The target is a bacterial YdhG-like domain-containing protein.

Target sequence: MAEHKWHEEFAALKKIVLSAHLTEETKWGCACFTYNDQNVVLIHGFKEYCALLFFKGSIMHDPENILVQQTANVQAGRQLRFTGLAEIKKQAKVIKDYVEEAIRVEKSGAKVEFKDTNDFPMADEFLQKLDEHPALAEAFYALTPGRQRGYLLHFSSAKQSKTRESRVEKCMPQILAGKGLDD

Starting nanobody, numbered sequentially along the chain: QVQLAESGGGLVQAGGSLRLSCAASGRSLENLFVGWFRQAPGKERDFVAGIGGGFGSTYYADSVKGRFTITRDNYKNTLYLQMDSLKPEDTAVYYCKGEYLNFETLKGGDVWGQGTLVTVSS

This is the structural model for those sequences.
């Protein structure tokens, strides 16, 4: 009854990951594997594939060139993707090598360098709305730096002032609710 | 993009049964933690029951263990809460909640349904 599309693949992946001395936890309904309380890798199923998601994937060595960046906006996370059990079993050694590399990155104390809010200019149209609406300003600066950057990029990437203004106006309810652009 | 919609609430006598449904769209329930919370008038939302992704481990608040059963239908992408042996103190608005990882930011996110009212008369 609780069986899902990728249950055999999840079991196989979990076995490989646990052989690398990580602690299994459940986070966001997923098997999430940690080292010293830091998220290292998690197992997730998508409609067309199942994946190992590496939280610091962007700074891992990738000798087989098989780490996938899910979208251009993903700065840190990278995925190994699989469409069947046979593929996972055949690649078990490679998968374990990648998990060991992820652990090496975590042990090293390396951190992914994210672009921060100060690297993104604030569109004049947004500045005007912040000046006009103190509650909006309060809500915006209460957001995490990543959520702030997401909005700033969204507003400033439009070349026309009318488009920037429209984007700002459409996002004001989300900002006031304490949400990020993609929440 | 995850959206949740509850249904199945209503009025029932103490000792009766009711089944709540939570239909999901935008993401498969099997890939996230989903659960039920309830809010009695003037109180905070309290956890009732949840089911995890993958192998579907279930969790229950002590106050409902043995009386409530959470299940998931992955084909219909729908979460159910079977509530048996209902008591007046179970009266509340029941909410469906999904907890998920935002893959772009690698941060957790939440989504809530609109709620369905359950009233248990003595």
């Amino acid at each position: 009854m609780a069986e899902h599309k990728w249950h055999e693949e999840f079991a196989a992946l979990k076995k490989i990951v646990l052989s690398a001395h990580l602690t299994e936890e459940t986070k966001w309904g997923c098997a999430c594997f940690t080292y010293n309380d830091q998220n290292v890798v998690l197992i997730h199923g998508f409609k067309e594939y199942c994946a190992l998601l590496f939280f610091k994937g962007s700074i891992m060595h990738d000798p087989e060139n098989i780490l996938v960046q899910q979208t251009a906006n993903v700065q840190a996370g990278r995925q190994l993707r699989f469409t069947g059990l046979a593929e996972i079993k055949k690649q078990a050694k490679v998968i374990k090598d990648y998990v060991e590399e992820a652990i090496r990155v975590e042990k090293s104390g390396a951190k992914v360098e994210f672009k921060d809010t100060n690297d993104f200019p604030m569109a004049d149209e947004f500045l005007q709305k912040l000046d006009e609406h103190p509650a909006l300003a309060e809500a915006f600066y209460a957001l995490t730096p990543g959520r702030q950057r997401g909005y700033l990029l969204h507003f400033s990437s439009a070349k026309q002032s009318k488009t920037r203004e429209s984007r700002v106006e459409k996002c004001m309810p989300q900002i006031l609710a304490g949400k990020g652009l993609d929440d | 993009q995850v959206q949740l919609a509850e249904s199945g609430g209503g009025l029932v006598q103490a000792g009766g049964s009711l089944r709540l449904s939570c239909a999901a769209s935008g993401r498969s329930l099997e890939n996230l933690f989903v659960g039920w919370f309830r809010q009695a008038p003037g109180k905070e939302r309290d956890f009732v029951a949840g089911i995890g992704g993958g192998f579907g481990s279930t969790y229950y608040a002590d106050s409902v263990k043995g009386r409530f059963t959470i299940t998931r239908d992955n084909y219909k992408n729908t979460l159910y809460l079977q509530m048996d042996s209902l008591k007046p103190e179970d009266t509340a608005v029941y909410y469906c909640k999904g907890e998920y990882l935002n893959f772009e930011t690698l941060k957790g996110g939440d989504v809530w349904g609109q709620g369905t009212l359950v009233t248990v008369s003595s």

All structures and binding effects described here come from computation, not from measurement.

## Mutant 1: all three CDRs

With E30Y, G53H and E104S, binding to the target drops, per the model. The binder gives up two negative charges and gains rings in CDR1 and CDR2. Neither this mutant nor the starting design docks convincingly, so no contact explains the difference. The starting design remains the baseline.

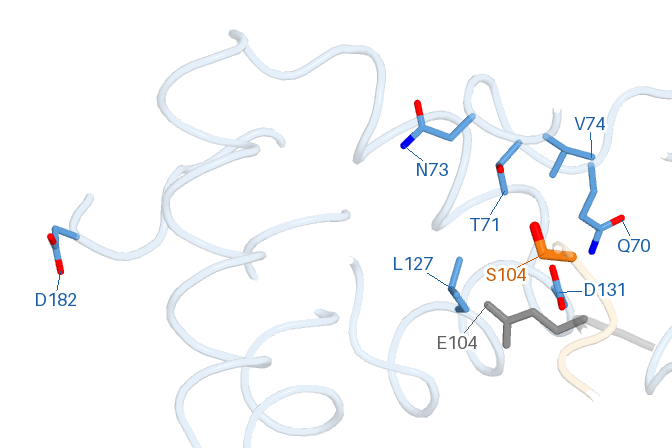
E104S with target Gln70, Thr71, Asn73 and Val74; close-ups show the old side chain in gray, the new in orange and target residues in blue. Here and below, any dashes link polar atoms that lie close in one sampled model; only those that persist from model to model count as bonds in the text.

## Mutant 2: CDR1 and CDR3

Given F33Y, L106H and G108A, affinity for the target will probably decrease. The first two mutations add polarity at hydrophobic positions, and the third restricts the CDR3 backbone. The binder's placement stays uncertain, and the mutations are dropped.

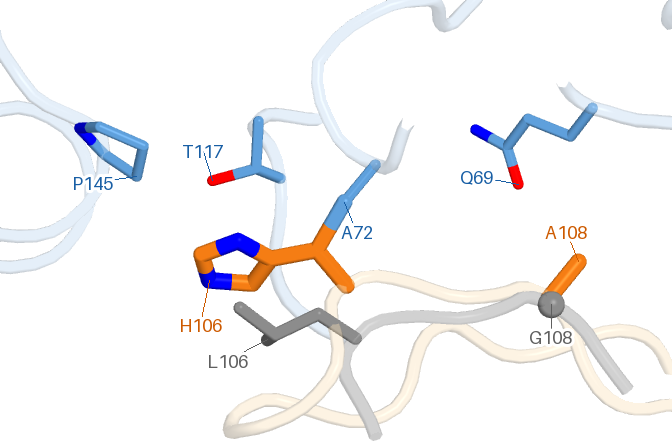
L106H and G108A with target Gln69, Ala72, Thr117 and Pro145, the old binder overlaid on the new pose.

## Mutant 3: position 53

Here is what G53L does to this binder: it lowers predicted affinity. Leucine adds bulk to CDR2 and forbids some backbone angles open to glycine. Either might matter, but without a reliable complex the cause is unknown. Gly53 stays.

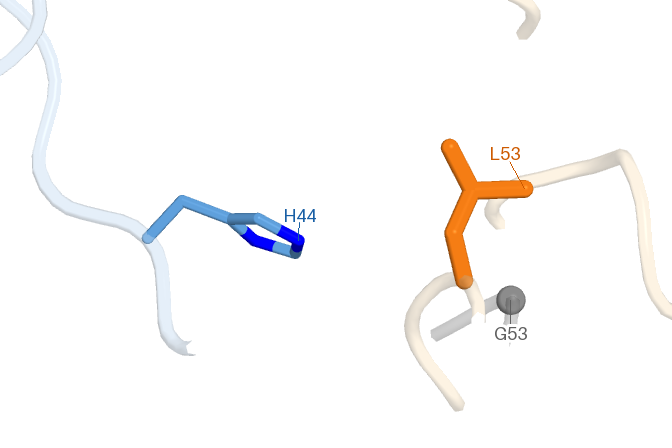
G53L with target His44, the old binder overlaid on the new pose.

## Mutant 4: positions 32, 101 and 102

After L32H, L101M and N102R, the interface is plausibly less stable. CDR1 loses a hydrophobic side chain, while CDR3 gains flexibility and a positive charge. No dependable contacts emerge to separate these effects, and the baseline is kept.

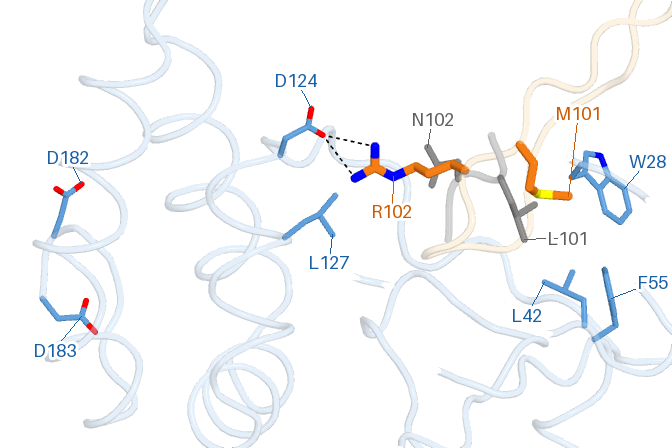
L101M and N102R with target residues including Trp28, Leu42 and Phe55.

## Mutant 5: redistributing bulk in CDR3

With F103N, L106G and G108L, modelled binding falls. The binder loses two large hydrophobic side chains and gains one farther along the loop. It still has no well-defined position on the target, and none of the mutations is retained.

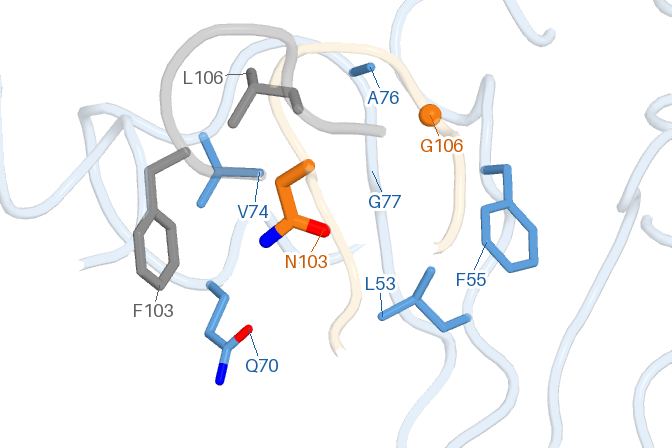
F103N and L106G with target Leu53, Phe55, Gln70 and Val74, the old binder overlaid on the new pose.

## Mutant 6: moving aromatic rings

In the event of F55A, F103I and G108Y, affinity will probably decline. Rings disappear from CDR2 and the middle of CDR3, and one appears at binder position 108. Docking is again too uncertain to supply a reason, so the starting design continues as the baseline.

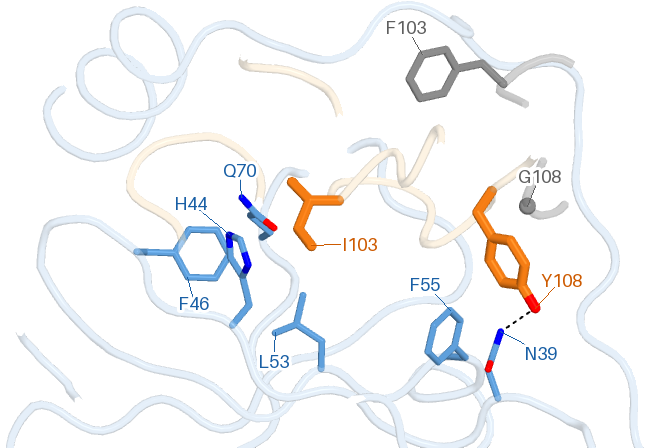
F103I and G108Y with target His44, Phe46, Leu53 and Phe55, the old binder overlaid on the new pose.

## Mutant 7: positions 32, 52 and 54

Here is what L32M, G52S and G54D do: they raise predicted affinity. A credible complex now appears. The binder's Asp54, in CDR2, lies against target His44 and hydrogen-bonds to it, a natural pairing of a carboxylate with an imidazole. Met32 only grazes target Trp28, and Ser52 only grazes target Gly29.

Asp54 has the most substantial contacts, but replacing two glycines may also steady the loop, and the credit cannot be divided. All three mutations enter the new baseline.

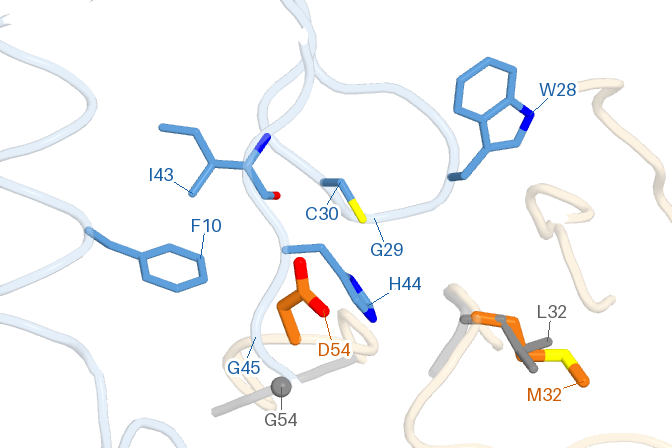
G54D and L32M with target Phe10, Trp28, Gly29 and His44, the old binder overlaid on the new pose.

## Mutant 8: position 108

After G108D, the interface is plausibly about as stable as before. The binder's Gly108, in CDR3, makes only glancing contact with target Trp28, whereas aspartate packs against that residue and forms a hydrogen bond with it. The cost of stripping water from a carboxylate may cancel the benefit. An added contact need not be a net gain, and the baseline keeps glycine.

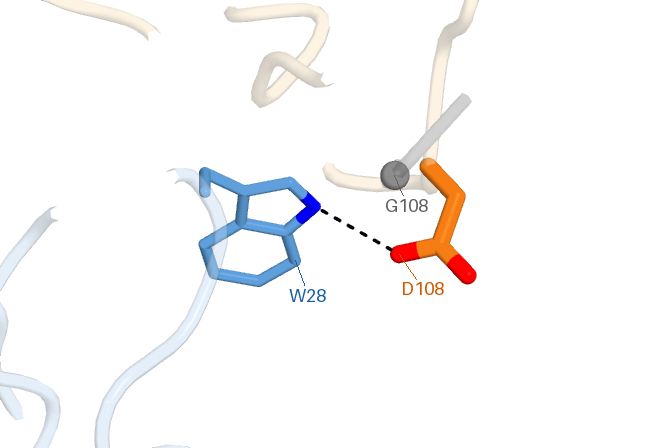
G108D with target Trp28.

## Mutant 9: positions 53, 55 and 108

With G53D, F55Y and G108N, binding drops sharply, per the model. In the baseline, the binder's Phe55 rests on target His4 and Phe10, while its Gly53 and Gly108 skim target Gly29 and Trp28, respectively. The mutant no longer docks reliably. A second carboxylate beside the binder's Asp54, or a hydroxyl on its Phe55 ring, could be unfavorable, but neither is tested alone. The baseline stands.

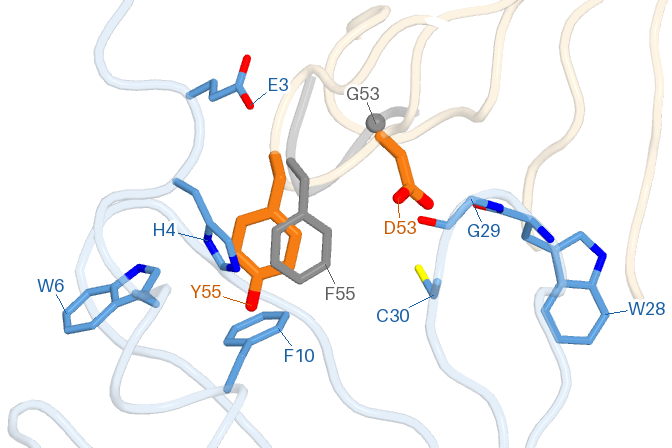
F55Y and G53D with target His4, Phe10, Trp28 and Gly29, the mutant overlaid on the baseline pose.

## Mutant 10: positions 55, 100 and 104

Given F55P, Y100F and E104K, affinity will probably decrease steeply. All three binder positions touch the target in the baseline: Phe55 packs against target His4 and Phe10, the Tyr100 backbone hydrogen-bonds to target Trp28, and Glu104 leans on target Asn73 and hydrogen-bonds to it. Proline removes an aromatic surface and constrains CDR2, while lysine reverses a charge. Either could explain why the defined pose disappears. The mutations are discarded.

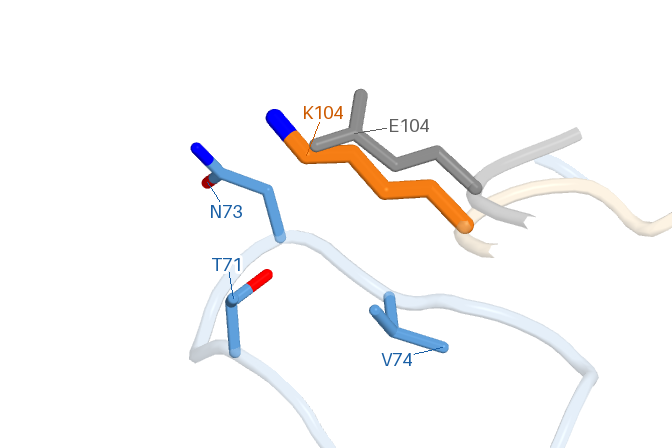
E104K with target Thr71, Asn73 and Val74.

## Mutant 11: positions 54, 100 and 108

Here is what D54E, Y100K and G108H do: they greatly lower predicted affinity. The binder's Asp54 engages target His44 in the baseline, and glutamate keeps the charge but holds it one carbon farther out. The other two mutations alter binder residues next to target Trp28. No trustworthy complex remains, so blame cannot be assigned, and the baseline is unchanged.

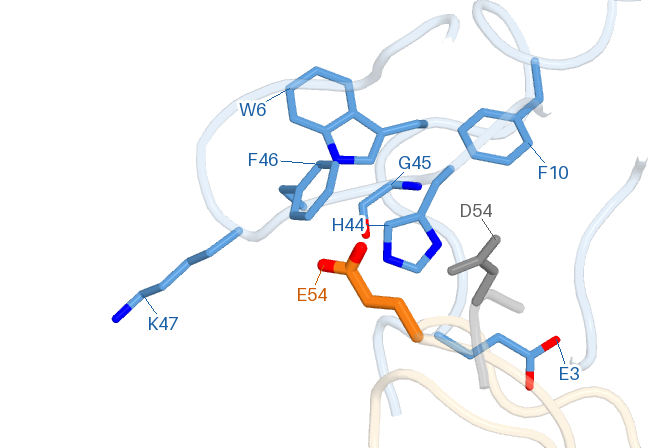
D54E with target Phe10, His44, Phe46 and Lys47, the mutant overlaid on the baseline pose.

## Mutant 12: position 100

After Y100E, the interface is plausibly far less stable. This mutation alone costs the binder its defined pose. Tyr100 hydrogen-bonds to target Trp28 through its backbone, which glutamate could do equally well in principle, so that contact does not explain the result. The tyrosine side chain may instead help shape CDR3, and it is retained.

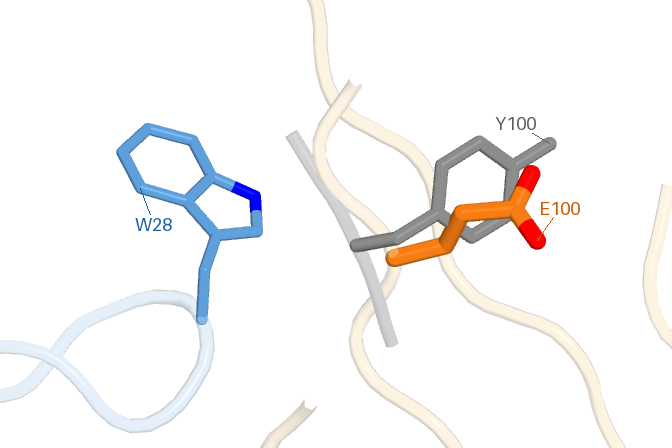
Y100E with target Trp28.

## Mutant 13: positions 28, 29 and 109

With S28N, L29I and G109L, binding rises, per the model. In CDR1, the binder's Ser28 has no persistent partner, but Asn28 hydrogen-bonds to target Arg164. Binder position 29 still makes no lasting contact, and Leu109 brushes target Trp28 much as glycine does.

The binder also shifts. Its Ser25 now packs against target Lys159 and its Leu101 against target Leu42, while its Glu104 trades a hydrogen bond with target Asn73 for one with Thr71. The gain may owe as much to this repositioning as to any new side chain. All three mutations join the baseline.

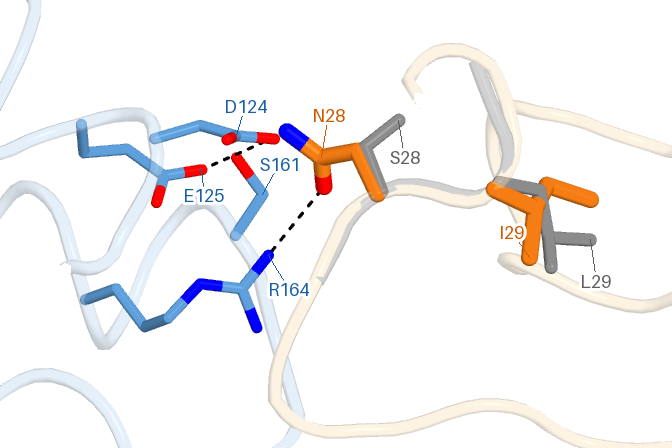
S28N and L29I with target Asp124, Glu125, Ser161 and Arg164, the old binder overlaid on the new pose.

## Mutant 14: position 103

In the event of F103T, affinity will probably increase substantially. The binder's Phe103, in CDR3, packs against target His44, Phe46 and Leu53. Threonine keeps those partners and adds a hydrogen bond to target Gln70. Its methyl group and hydroxyl seem well suited to a site that is hydrophobic with a polar edge.

The smaller side chain may also let the binder settle differently. As the pose shifts, binder Arg27 hydrogen-bonds to target His44, and binder Glu30 packs against target His4 and bonds to it through the backbone. Binder Ser25 leaves target Lys159. Asparagine and isoleucine at 103 are poor comparisons, since they came with other mutations in a binder lacking a clear pose. Thr103 is carried into the baseline.

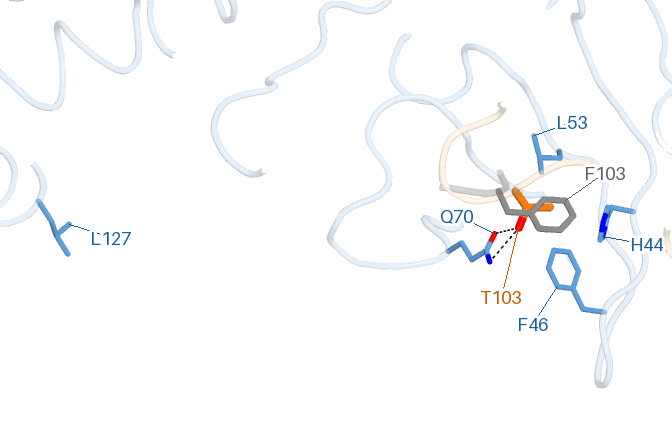
F103T with target His44, Phe46, Leu53 and Gln70.

## Mutant 15: position 54

Here is what D54N does: it lowers predicted affinity. After the shifts in pose, the binder's Asp54 sits against target Phe10, Gly29 and Cys30. It forms a backbone-to-backbone hydrogen bond with target Gly29 and also bonds to the backbone of target Ala31. Asparagine preserves these bonds but no longer packs on Gly29.

Elsewhere, the binder's Gly53 backbone gains a bond to target His4. However, binder Asn31 loses its bond to His4, binder Arg72 loses its bond to the target's Ala2 backbone, and binder Glu104 stops packing on target Thr71. A short, charged side chain may anchor CDR2 more precisely than its neutral counterpart. Asp54 stays.

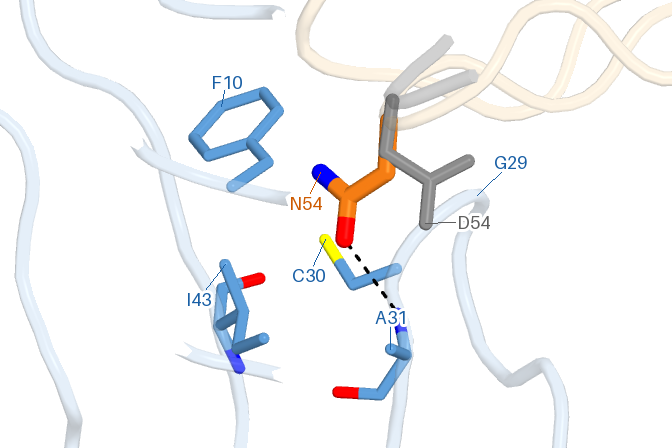
D54N with target Phe10, Gly29, Cys30 and Ala31, the old binder overlaid on the new pose.

## Mutant 16: positions 31, 54 and 101

After N31Y, D54L and L101I, the interface is plausibly less stable. The binder's Asn31 bonds to target His4 and packs on His44, whereas tyrosine loses the bond and lies against target Phe10, His44 and Gly45. Binder Leu54 abandons the bonds to target Gly29 and Ala31, instead packing on target His4, His7 and Phe10, with a backbone bond to His7. Binder Ile101 keeps target Trp28 and Leu42 and adds target Phe55.

The pose moves, breaking the bonds from binder Glu30 to target His4 and from binder Arg72 to target Ala2, and taking the binder's Phe55 off target Ala11. New hydrophobic contact apparently fails to repay the lost polar anchors. The baseline is kept.

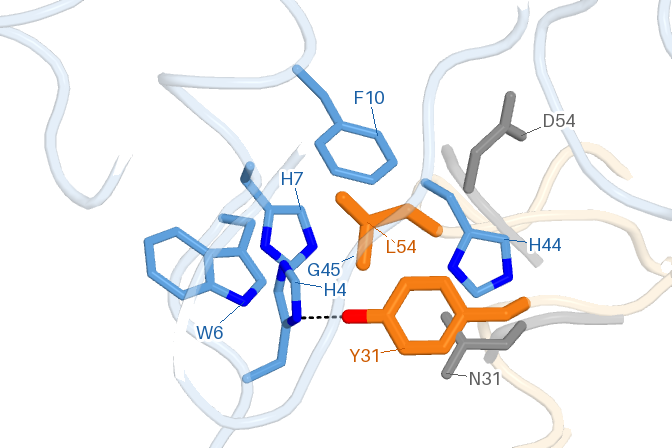
D54L and N31Y with target His4, His7, Phe10 and His44, the old binder overlaid on the new pose.

## Mutant 17: positions 53, 100 and 101

With G53D, Y100L and L101F, modelled binding falls steeply. The binder's Gly53 lightly touches target His4 and Gly29, but aspartate finds no stable partner. Binder position 100 still only skims target Trp28, and Phe101 packs on target Trp28 and Leu42 just as leucine does.

The larger changes lie in CDR1. As the pose shifts, binder Arg27 loses its bond to target His44 and binder Glu30 loses its hold on target His4. The mutations may disturb loop shape or placement, though their separate roles are unresolved. None is kept.

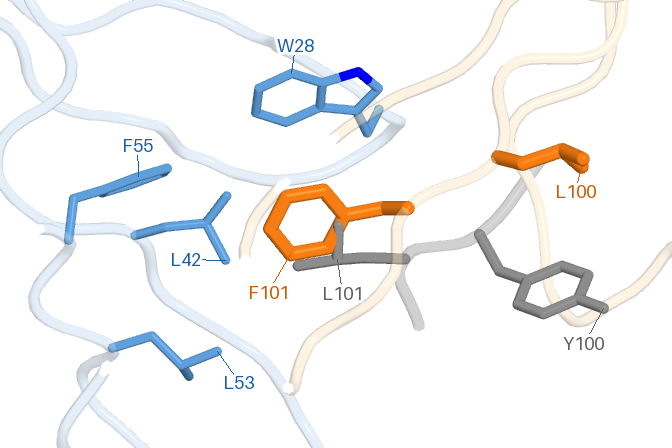
L101F and Y100L with target Trp28, Leu42, Leu53 and Phe55.

## What the predictions favor

The best design is mutant 14, which carries S28N, L29I, L32M, G52S, G54D, F103T and G109L. It has a confidently modelled interface and is predicted to bind far better than the starting nanobody.

Final sequence: QVQLAESGGGLVQAGGSLRLSCAASGRNIENMFVGWFRQAPGKERDFVAGISGDFGSTYYADSVKGRFTITRDNYKNTLYLQMDSLKPEDTAVYYCKGEYLNTETLKGLDVWGQGTLVTVSS

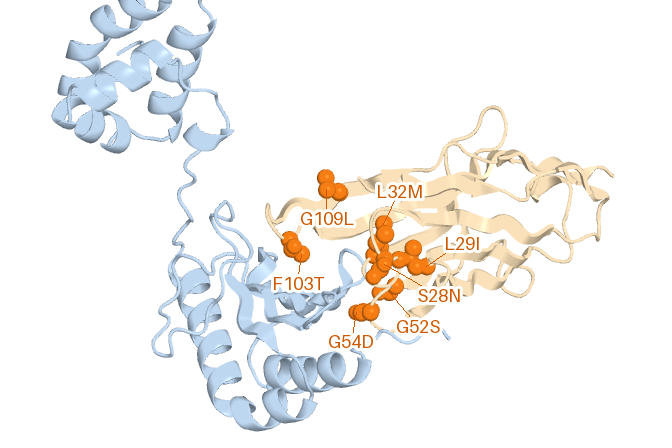
The final complex, with the target in pale blue, the binder in pale orange and side chains that differ from the start as orange spheres.

The predictions favor hydrophobic packing held in register by compact polar residues. Single mutations give the clearest evidence at binder positions 103 and 54. At 103, threonine suits target His44, Phe46 and Leu53 while reaching Gln70. At 54, aspartate fits against target Gly29, Cys30 and Ala31, and even asparagine is an inferior substitute.

Other preferences rest mainly on the modelled contacts. Aromatic binder residues cover the target's first helix (Phe55, on His7, Phe10, Ala11 and Lys14) and its Trp28 (Phe33). In CDR3, Leu101 meets target Trp28 and Leu42, Leu106 meets target Leu53 and Phe55, and Glu104 rests on target Thr71 and Val74. Hydrogen bonds secure the rest: binder Arg27 to target His44, the Glu30 backbone and Asn31 to target His4, and framework Arg72 and Asn74 to the target's Ala2 backbone.

The predictions argue against replacing the binder's Gly53 or Tyr100, despite their slight direct contact. Every mutant that alters either fares worse, although only G53L and Y100E are tested alone. They also discourage trading polar anchors for hydrophobic bulk, or adopting a mutation merely because it adds a hydrogen bond.